# Recognition of ribosomal protein bS6 by a minibinder

Target, small ribosomal subunit protein bS6 from Verrucomicrobiota: MHTKTYKASFILDTHNYNQPTETIIERLKTVITSIQGEILNVLDMGDKALSRVTKQKFTSGRYVQIDIKGPGSIPQVLKEKLRLDKTINRILIETI

Starting binder, 87 residues: SFVDEEGEPLELWVAPNFSKEKLLEALEERKEKVLERIEEEKGEDGELPEPLVIADLDGDLFIIVRAKTKEEARKAFDEAIEEVKNQ

Here is the predicted structure of the unmutated complex.
């Protein structure tokens, strides 16, 4: 049984839903632990409004990073579990 | 709901009024760090065992890199740098 360490970056939609950032983060932690992920760190990076440099695209929301220790299935299963969650605008998972 | 262009080698997101000069400096710095990480982790065939995904968020700069080799990373960064210079 092998575990890896991941940094999961989330962009949360804080404008269209009646949910405090803290509530969304607790739900993320619950999902992560439900798939055998251990929460190592949670960093709430605040609201950001960014533009894609070479395209007319825009991303805004609350940026949160969570460090996770867990099985190799974490990237696939976490994304699948959160795929329909409209409070999560983006999920990027890095192995660290 | 969010639709993402998965598999793109490099995405570059910045806050309004981010300095072009500082953006170019950040891209060069991150390019060197990514190339160094790939060099440290690559196998004997010159490739990583799985594609590297780096989501680097520093202040109002957000860089996402997806690469399996130094050549892929170098190309992605060099193309982004040239696009910034030409804006």
């Amino acid at each position: 049984m092998h575990t890896k360490t991941y940094k999961a970056s989330f962009i949360l939609d804080t404008h269209n839903y009646n949910q405090p950032t803290e509530t969304i983060i607790e739900r993320l932690k619950t999902v992560i632990t439900s798939i055998q992920g251990e929460i190592l760190n949670v960093l709430d990076m605040g609201d950001k409004a960014l533009s894609r440099v070479t395209k007319q695209k825009f991303t805004s929301g609350r940026y949160v990073q969570i460090d996770i220790k867990g099985p190799g299935s974490i990237p696939q299963v976490l994304k699948e579990k959160l795929r329909l969650d409209k409070t999560i605008n983006r999920i990027l998972i890095e192995t660290i | 709901s969010f639709v993402d262009e998965e598999g793109e080698p490099l995405e570059l997101w910045v806050a309004p009024n981010f300095s072009k000069e500082k953006l170019l400096e950040a891209l060069e710095e991150r390019k060197e760090k990514v190339l160094e990480r790939i060099e440290e982790e690559k196998g004997e065939d010159g490739e990583l065992p799985e594609p590297l995904v780096i989501a680097d968020l520093d202040g109002d700069l957000f860089i996402i890199v997806r690469a399996k080799t130094k050549e892929e990373a170098r190309k992605a960064f060099d193309e982004a740098i040239e696009e910034v210079k030409n804006q």

The site consists mostly of strands and loops. Target Ser51 and Val53 pair through their backbones with the binder's first strand, while target Met45, Tyr63 and Leu92 offer a nonpolar surface. Around them lie the target's charged Lys48, Arg52, Lys55, Arg90 and Glu94.

All structures and binding effects here are computed estimates, untested by experiment. Each mutant alters the current lead, which is the starting binder until a mutant outperforms it.

## 1. I54E/I64T

Binder Ile54 and Ile64, on the second and third strands, rest against target Glu94 and Leu92, respectively. The mutant underperforms severely in silico and has no reliable bound structure. A carboxylate beside Glu94 and a polar group against Leu92 could both be responsible.

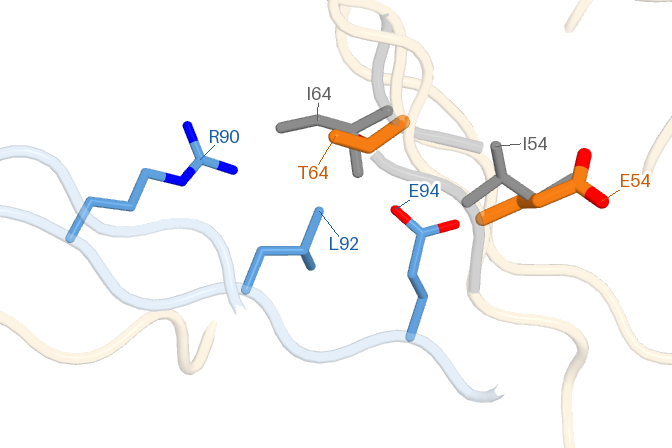
I54E/I64T near target Arg90, Leu92 and Glu94, with old side chains gray, new ones orange and target residues blue. Throughout, dashed lines are the polar contacts of just the one model drawn; the description keeps to bonds found in a majority of the models.

## 2. L10P/E11K

In the binder's first strand, Leu10 grazes target Arg52, while Glu11 lies against it and forms a salt bridge with target Arg90. Predicted affinity is far lower, and the binding mode is uncertain. Proline may disrupt the strand, and lysine would bring positive charge to the arginines.

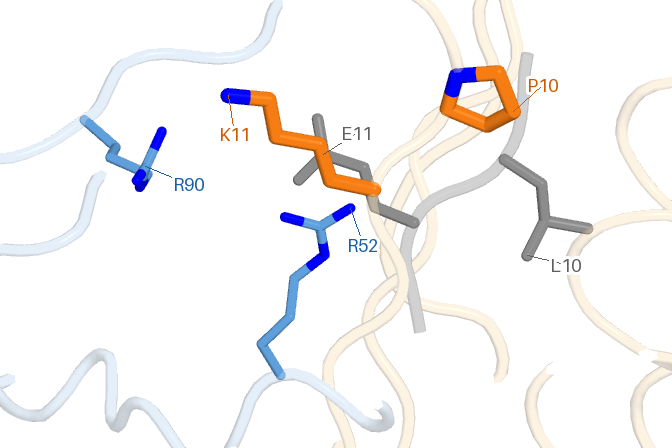
L10P/E11K beside target Arg52 and Arg90.

## 3. L12I/I64A

Binder Leu12 meets target Val53 through both backbone and side chain, and binder Ile64 covers target Leu92. The mutations are predicted to weaken binding. Ile12 preserves the old contacts but Ala64 hardly reaches Leu92, suggesting that lost hydrophobic packing is the cost.

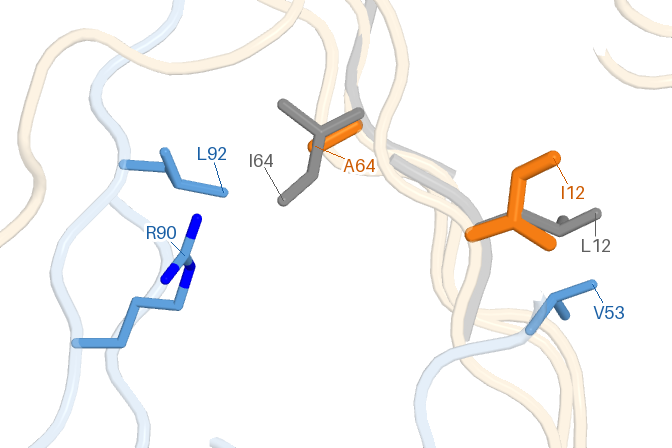
L12I/I64A with target Val53, Arg90 and Leu92.

## 4. E8L/R37H

Glu8, in a binder loop, pairs with target Arg52 and Lys55. Arg37, in the binder's first helix, pairs with target Glu94 and hydrogen-bonds to the Thr95 backbone. The modelled interface deteriorates sharply, leaving no dependable placement. Removing complementary charges at both positions is a plausible cause.

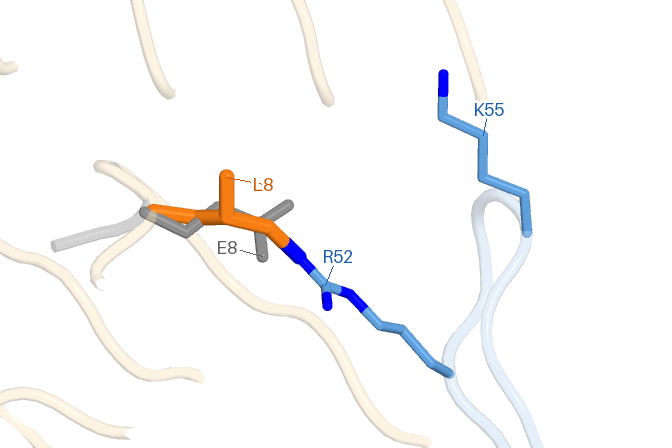
E8L near target Arg52 and Lys55.

## 5. F2N/V14A

Binder Phe2, in the N-terminal loop, leans on target Asn89 and Arg90. Binder Val14 pairs with the target's Ser51 backbone and touches its Val53. This mutant is predicted to improve binding and becomes the current lead.

Asn2 makes a backbone hydrogen bond with Asn89, and Ala14 keeps the Ser51 pairing. Binder Leu23 now reaches target Val53, and binder Glu83 hydrogen-bonds to target Thr54. Smaller side chains may let the binder settle better, though neither mutation can be credited alone.

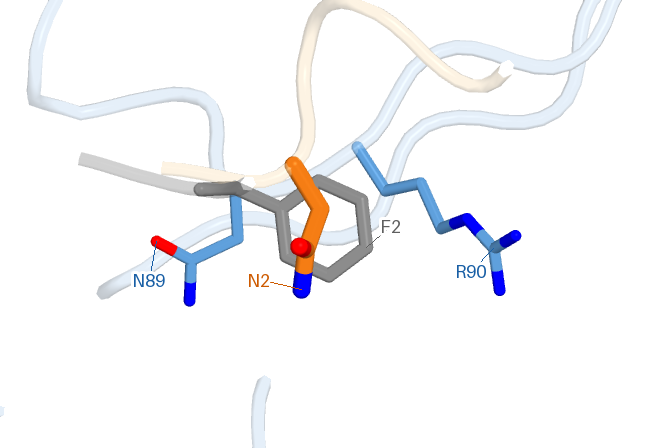
F2N beside target Asn89 and Arg90.

## 6. S1M/E11F

Binder Ser1 brushes target Ile88 and Asn89, while binder Glu11 engages target Arg52 and Arg90. The pair is predicted to impair binding greatly, and no trustworthy complex emerges. Phenylalanine cannot replace the Arg90 salt bridge, which probably matters more than the terminal change.

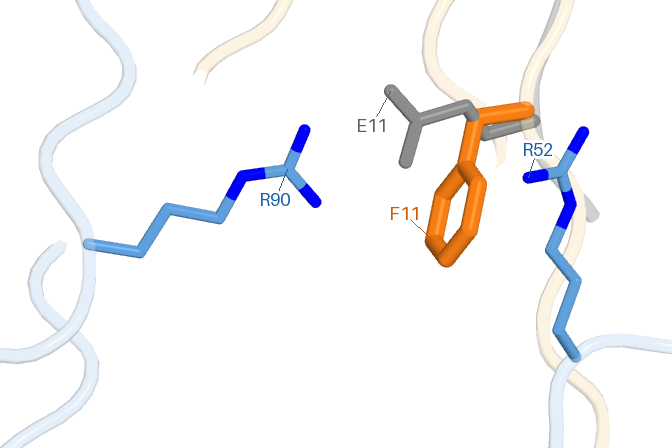
E11F, superimposed on the current lead's pose, near target Arg52 and Arg90.

## 7. E50Y/D60S

The binder's loop residues Glu50 and Asp60 form salt bridges with target Lys4 and Lys48, respectively. Predicted affinity is much lower, with the binder's position unresolved. Losing both acids probably reduces attraction to the target's basic groups.

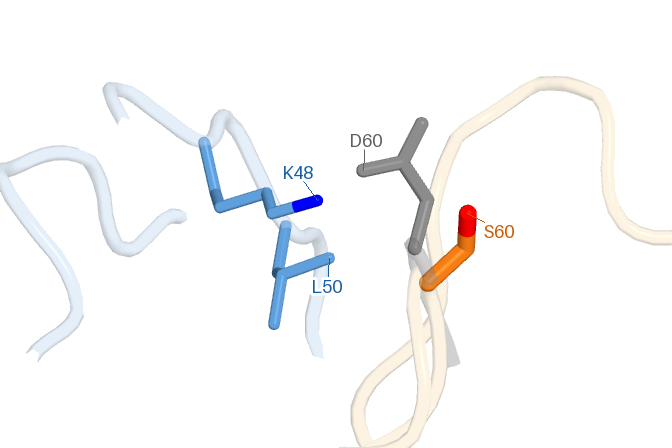
D60S with target Lys48 and Leu50.

## 8. V3E/E11Q

Binder Val3, in the N-terminal loop, touches target Ile91, and binder Glu11 pairs with target Arg90. The mutant underperforms by a wide margin in silico. Glu3 now lies against Arg90, while Gln11 hydrogen-bonds to it and still touches target Arg52. A neutral hydrogen bond may be a poor substitute for the salt bridge, although losing the valine could also contribute.

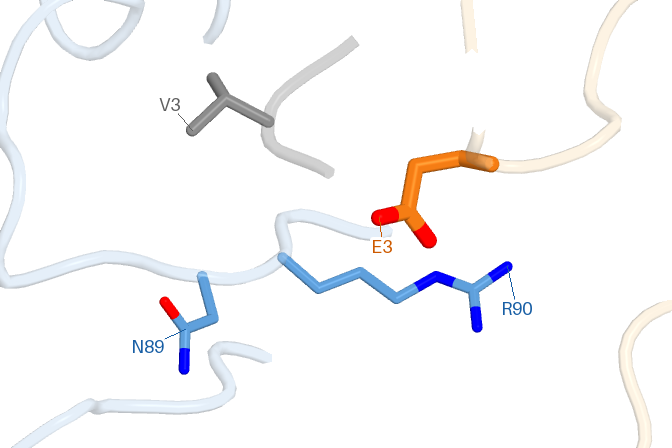
V3E near target Asn89 and Arg90, with the old binder superimposed on the new pose.

## 9. A14L/L57Q

Binder Ala14 pairs with the backbone of target Ser51, and Leu57, in a binder loop, nestles among target Met45, Lys48 and Tyr63. The mutations are predicted to weaken binding drastically, and the complex cannot be modelled with confidence. Leucine may crowd the paired strand, while glutamine probably suits the largely nonpolar patch poorly.

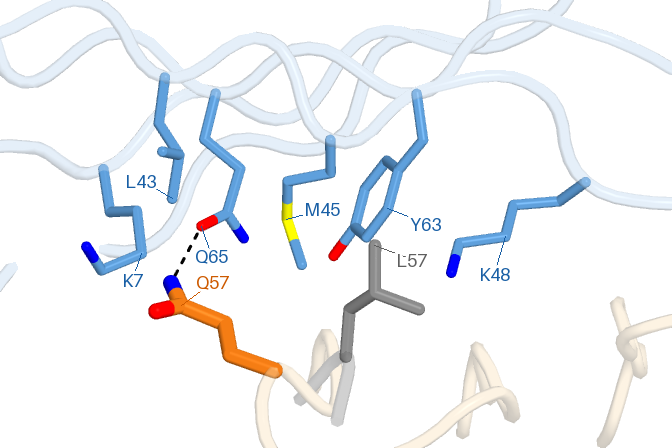
L57Q among target Met45, Lys48, Tyr63 and Gln65.

## 10. E8R/A14V

Binder Glu8 forms a salt bridge with target Arg52, and binder Ala14 bonds to target Ser51. The modelled interface deteriorates greatly. Arg8 hydrogen-bonds to target Thr54 but sits close to the like-charged Arg52. Val14 regains target Val53, while binder Leu23 loses that contact and binder Leu10 and Glu83 lose hydrogen bonds. Repulsion is a likely cause, perhaps compounded by valine displacing Leu23.

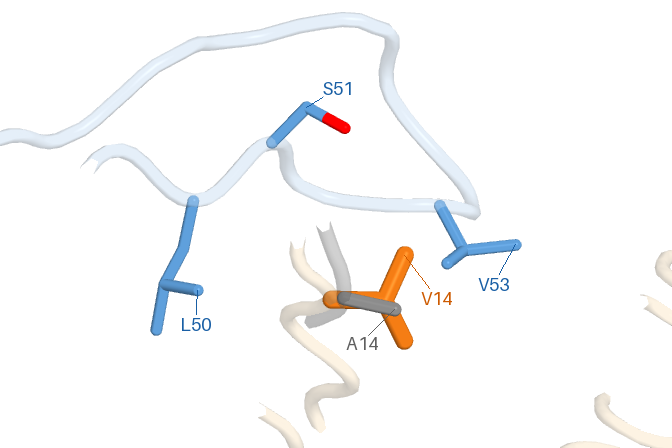
A14V beside target Leu50, Ser51 and Val53.

## 11. E11A/I54L

Binder Glu11 contacts target Arg52 and Arg90, and binder Ile54 lies against target Glu94. Predicted affinity is far lower, and no convincing bound arrangement is found. Every replacement of Glu11 so far accompanies a large loss, which implicates its charge, although none occurs alone.

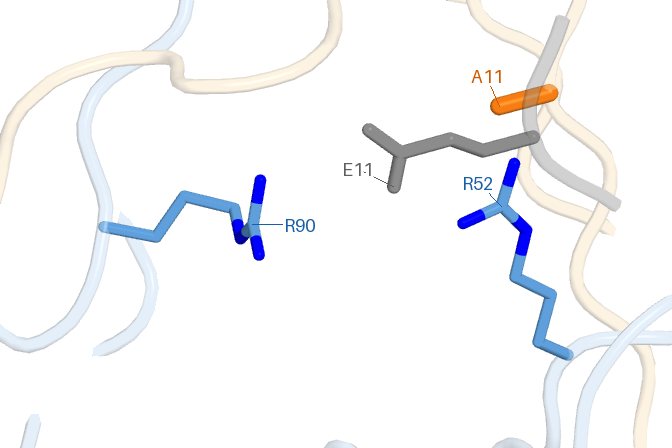
E11A with target Arg52 and Arg90.

## 12. A15D/P16H

Just beyond the binder's first strand, Ala15 skims target Ala49 and Leu50, and Pro16 skims target Ala49 and Ser51. The mutant underperforms heavily in silico, with no reliable placement. Such light contacts do not explain the loss, but the loop's shape may depend on these residues.

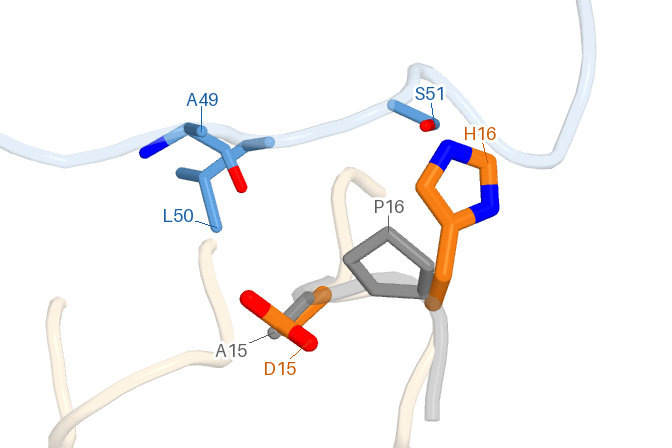
A15D/P16H near target Ala49, Leu50 and Ser51.

## 13. V3E/D60A

Binder Val3 touches target Ile91, and binder Asp60 pairs with target Lys48. These mutations are predicted to impair binding. Glu3 only grazes target Lys79, as Ala60 does target Leu50, and binder Ala55 loses its contacts with target Leu92 and Glu94. The loss is milder than with V3E/E11Q, suggesting that the charge at position 11 matters more than that at 60.

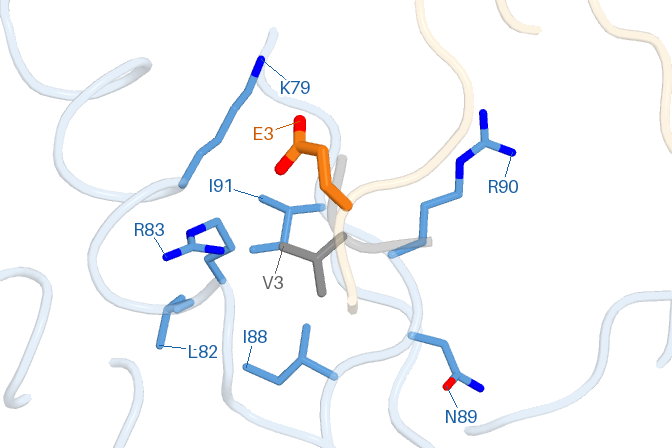
V3E with target Lys79, Arg83, Arg90 and Ile91.

## 14. W13N/A14Y

Binder Trp13 spreads from the first strand across target Leu50, Ser51, Arg52, Lys57, Phe58 and Thr59, while its neighbor Ala14 pairs with Ser51. The modelled interface deteriorates severely. Asn13 retains only Leu50. Tyr14 keeps the pairing and presses on target Ser51 and Val53, but binder Leu23 loses Val53. The tyrosine apparently cannot make up for the broad indole surface and may itself crowd the site.

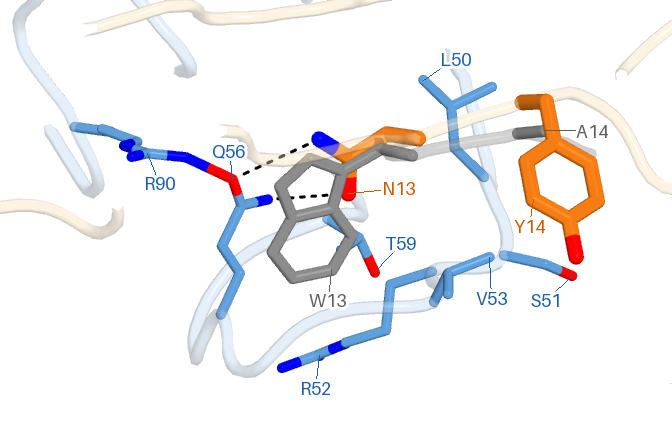
W13N/A14Y among target Leu50, Ser51, Arg52, Val53 and Thr59.

## 15. R30K/V53I

Arg30, in the binder's first helix, has no persistent target contact. The binder's own Val53, in its second strand, lightly touches target Ile93 and Glu94. The mutant outperforms the current lead in silico and replaces it.

Lys30 still lacks a regular partner and Ile53 only grazes Glu94, so direct contacts do not explain the gain. Binder Asn2 now hydrogen-bonds to the backbone of target Ile88, and binder Glu50 and Ile54 reach target Thr95 and Leu92, while binder Arg37 and Ala55 give up contacts. A subtle repositioning may be responsible.

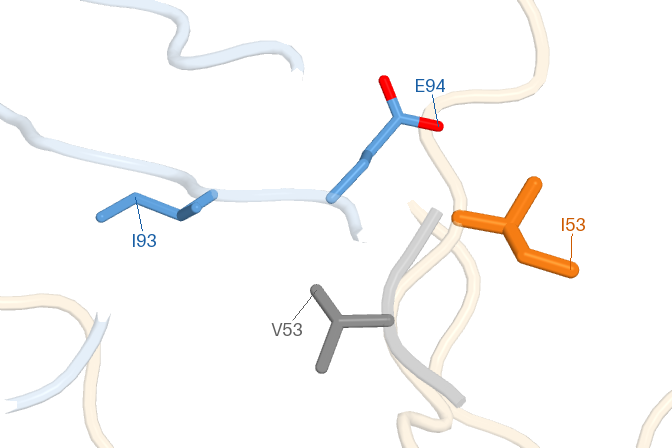
Binder V53I beside target Ile93 and Glu94.

## 16. N2L/L52Q

Binder Asn2 bonds to the backbone of target Ile88 and rests on target Asn89. Binder Leu52, in the second strand, brushes target Leu92, Ile93 and Glu94. Predicted affinity is much lower.

Leu2 keeps Asn89 but loses the hydrogen bond, and Gln52 makes no lasting contact. Binder Leu10 and Ile54 lose backbone hydrogen bonds, although binder Asp60 regains its bridge to target Lys48. The missing amide and a disturbed second strand could each contribute.

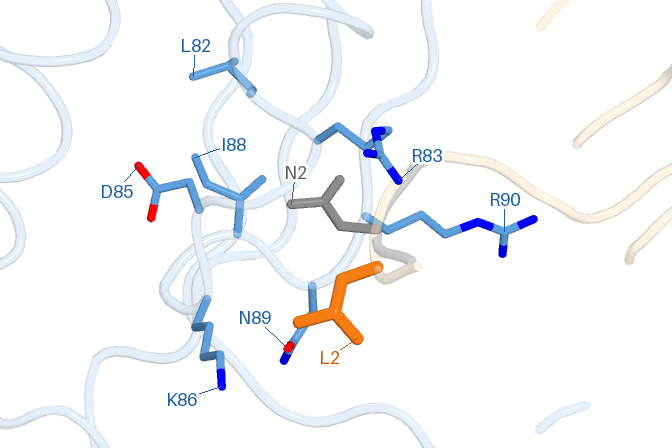
N2L near target Ile88, Asn89 and Arg90.

## What bS6 wants from a binder

The best design carries F2N/V14A/R30K/V53I and far outperforms the starting binder in silico, with a confidently modelled interface.

Its sequence: SNVDEEGEPLELWAAPNFSKEKLLEALEEKKEKVLERIEEEKGEDGELPEPLIIADLDGDLFIIVRAKTKEEARKAFDEAIEEVKNQ

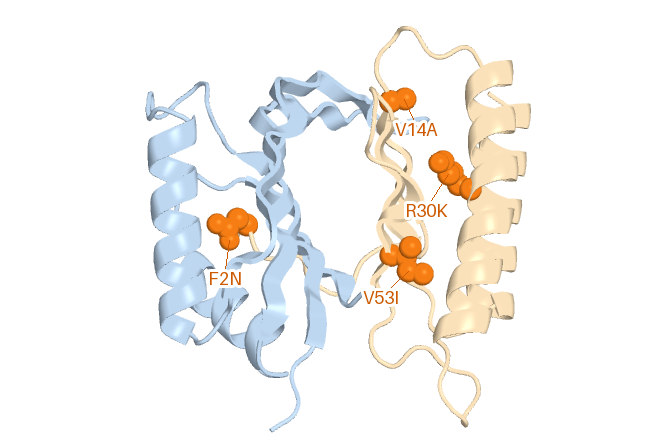
The whole final complex, with the target pale blue, the binder pale orange and side chains that differ from the start as orange spheres.

The predictions favor a first strand that pairs with target Val53 and Ser51 through binder positions 12 and 14, with a broad aromatic such as tryptophan at 13 and a small residue at 14. They favor complementary charges: binder Glu11 and Glu8 facing target Arg90, Arg52 and Lys55, and binder Arg37 facing target Glu94. They also favor hydrophobic side chains at binder positions 54 and 64 over target Leu92, leucine at 57 against target Met45 and Tyr63, and asparagine at 2 to bond with the target backbone.

The models disfavor neutralizing or reversing those charges, making the hydrophobic contacts smaller or polar, placing glutamate at binder position 3, removing the acids at 50 and 60, and replacing the binder's Ala15 and Pro16. Because every mutant carries paired changes, each single-position preference remains an inference, with the acid at position 11 the best supported.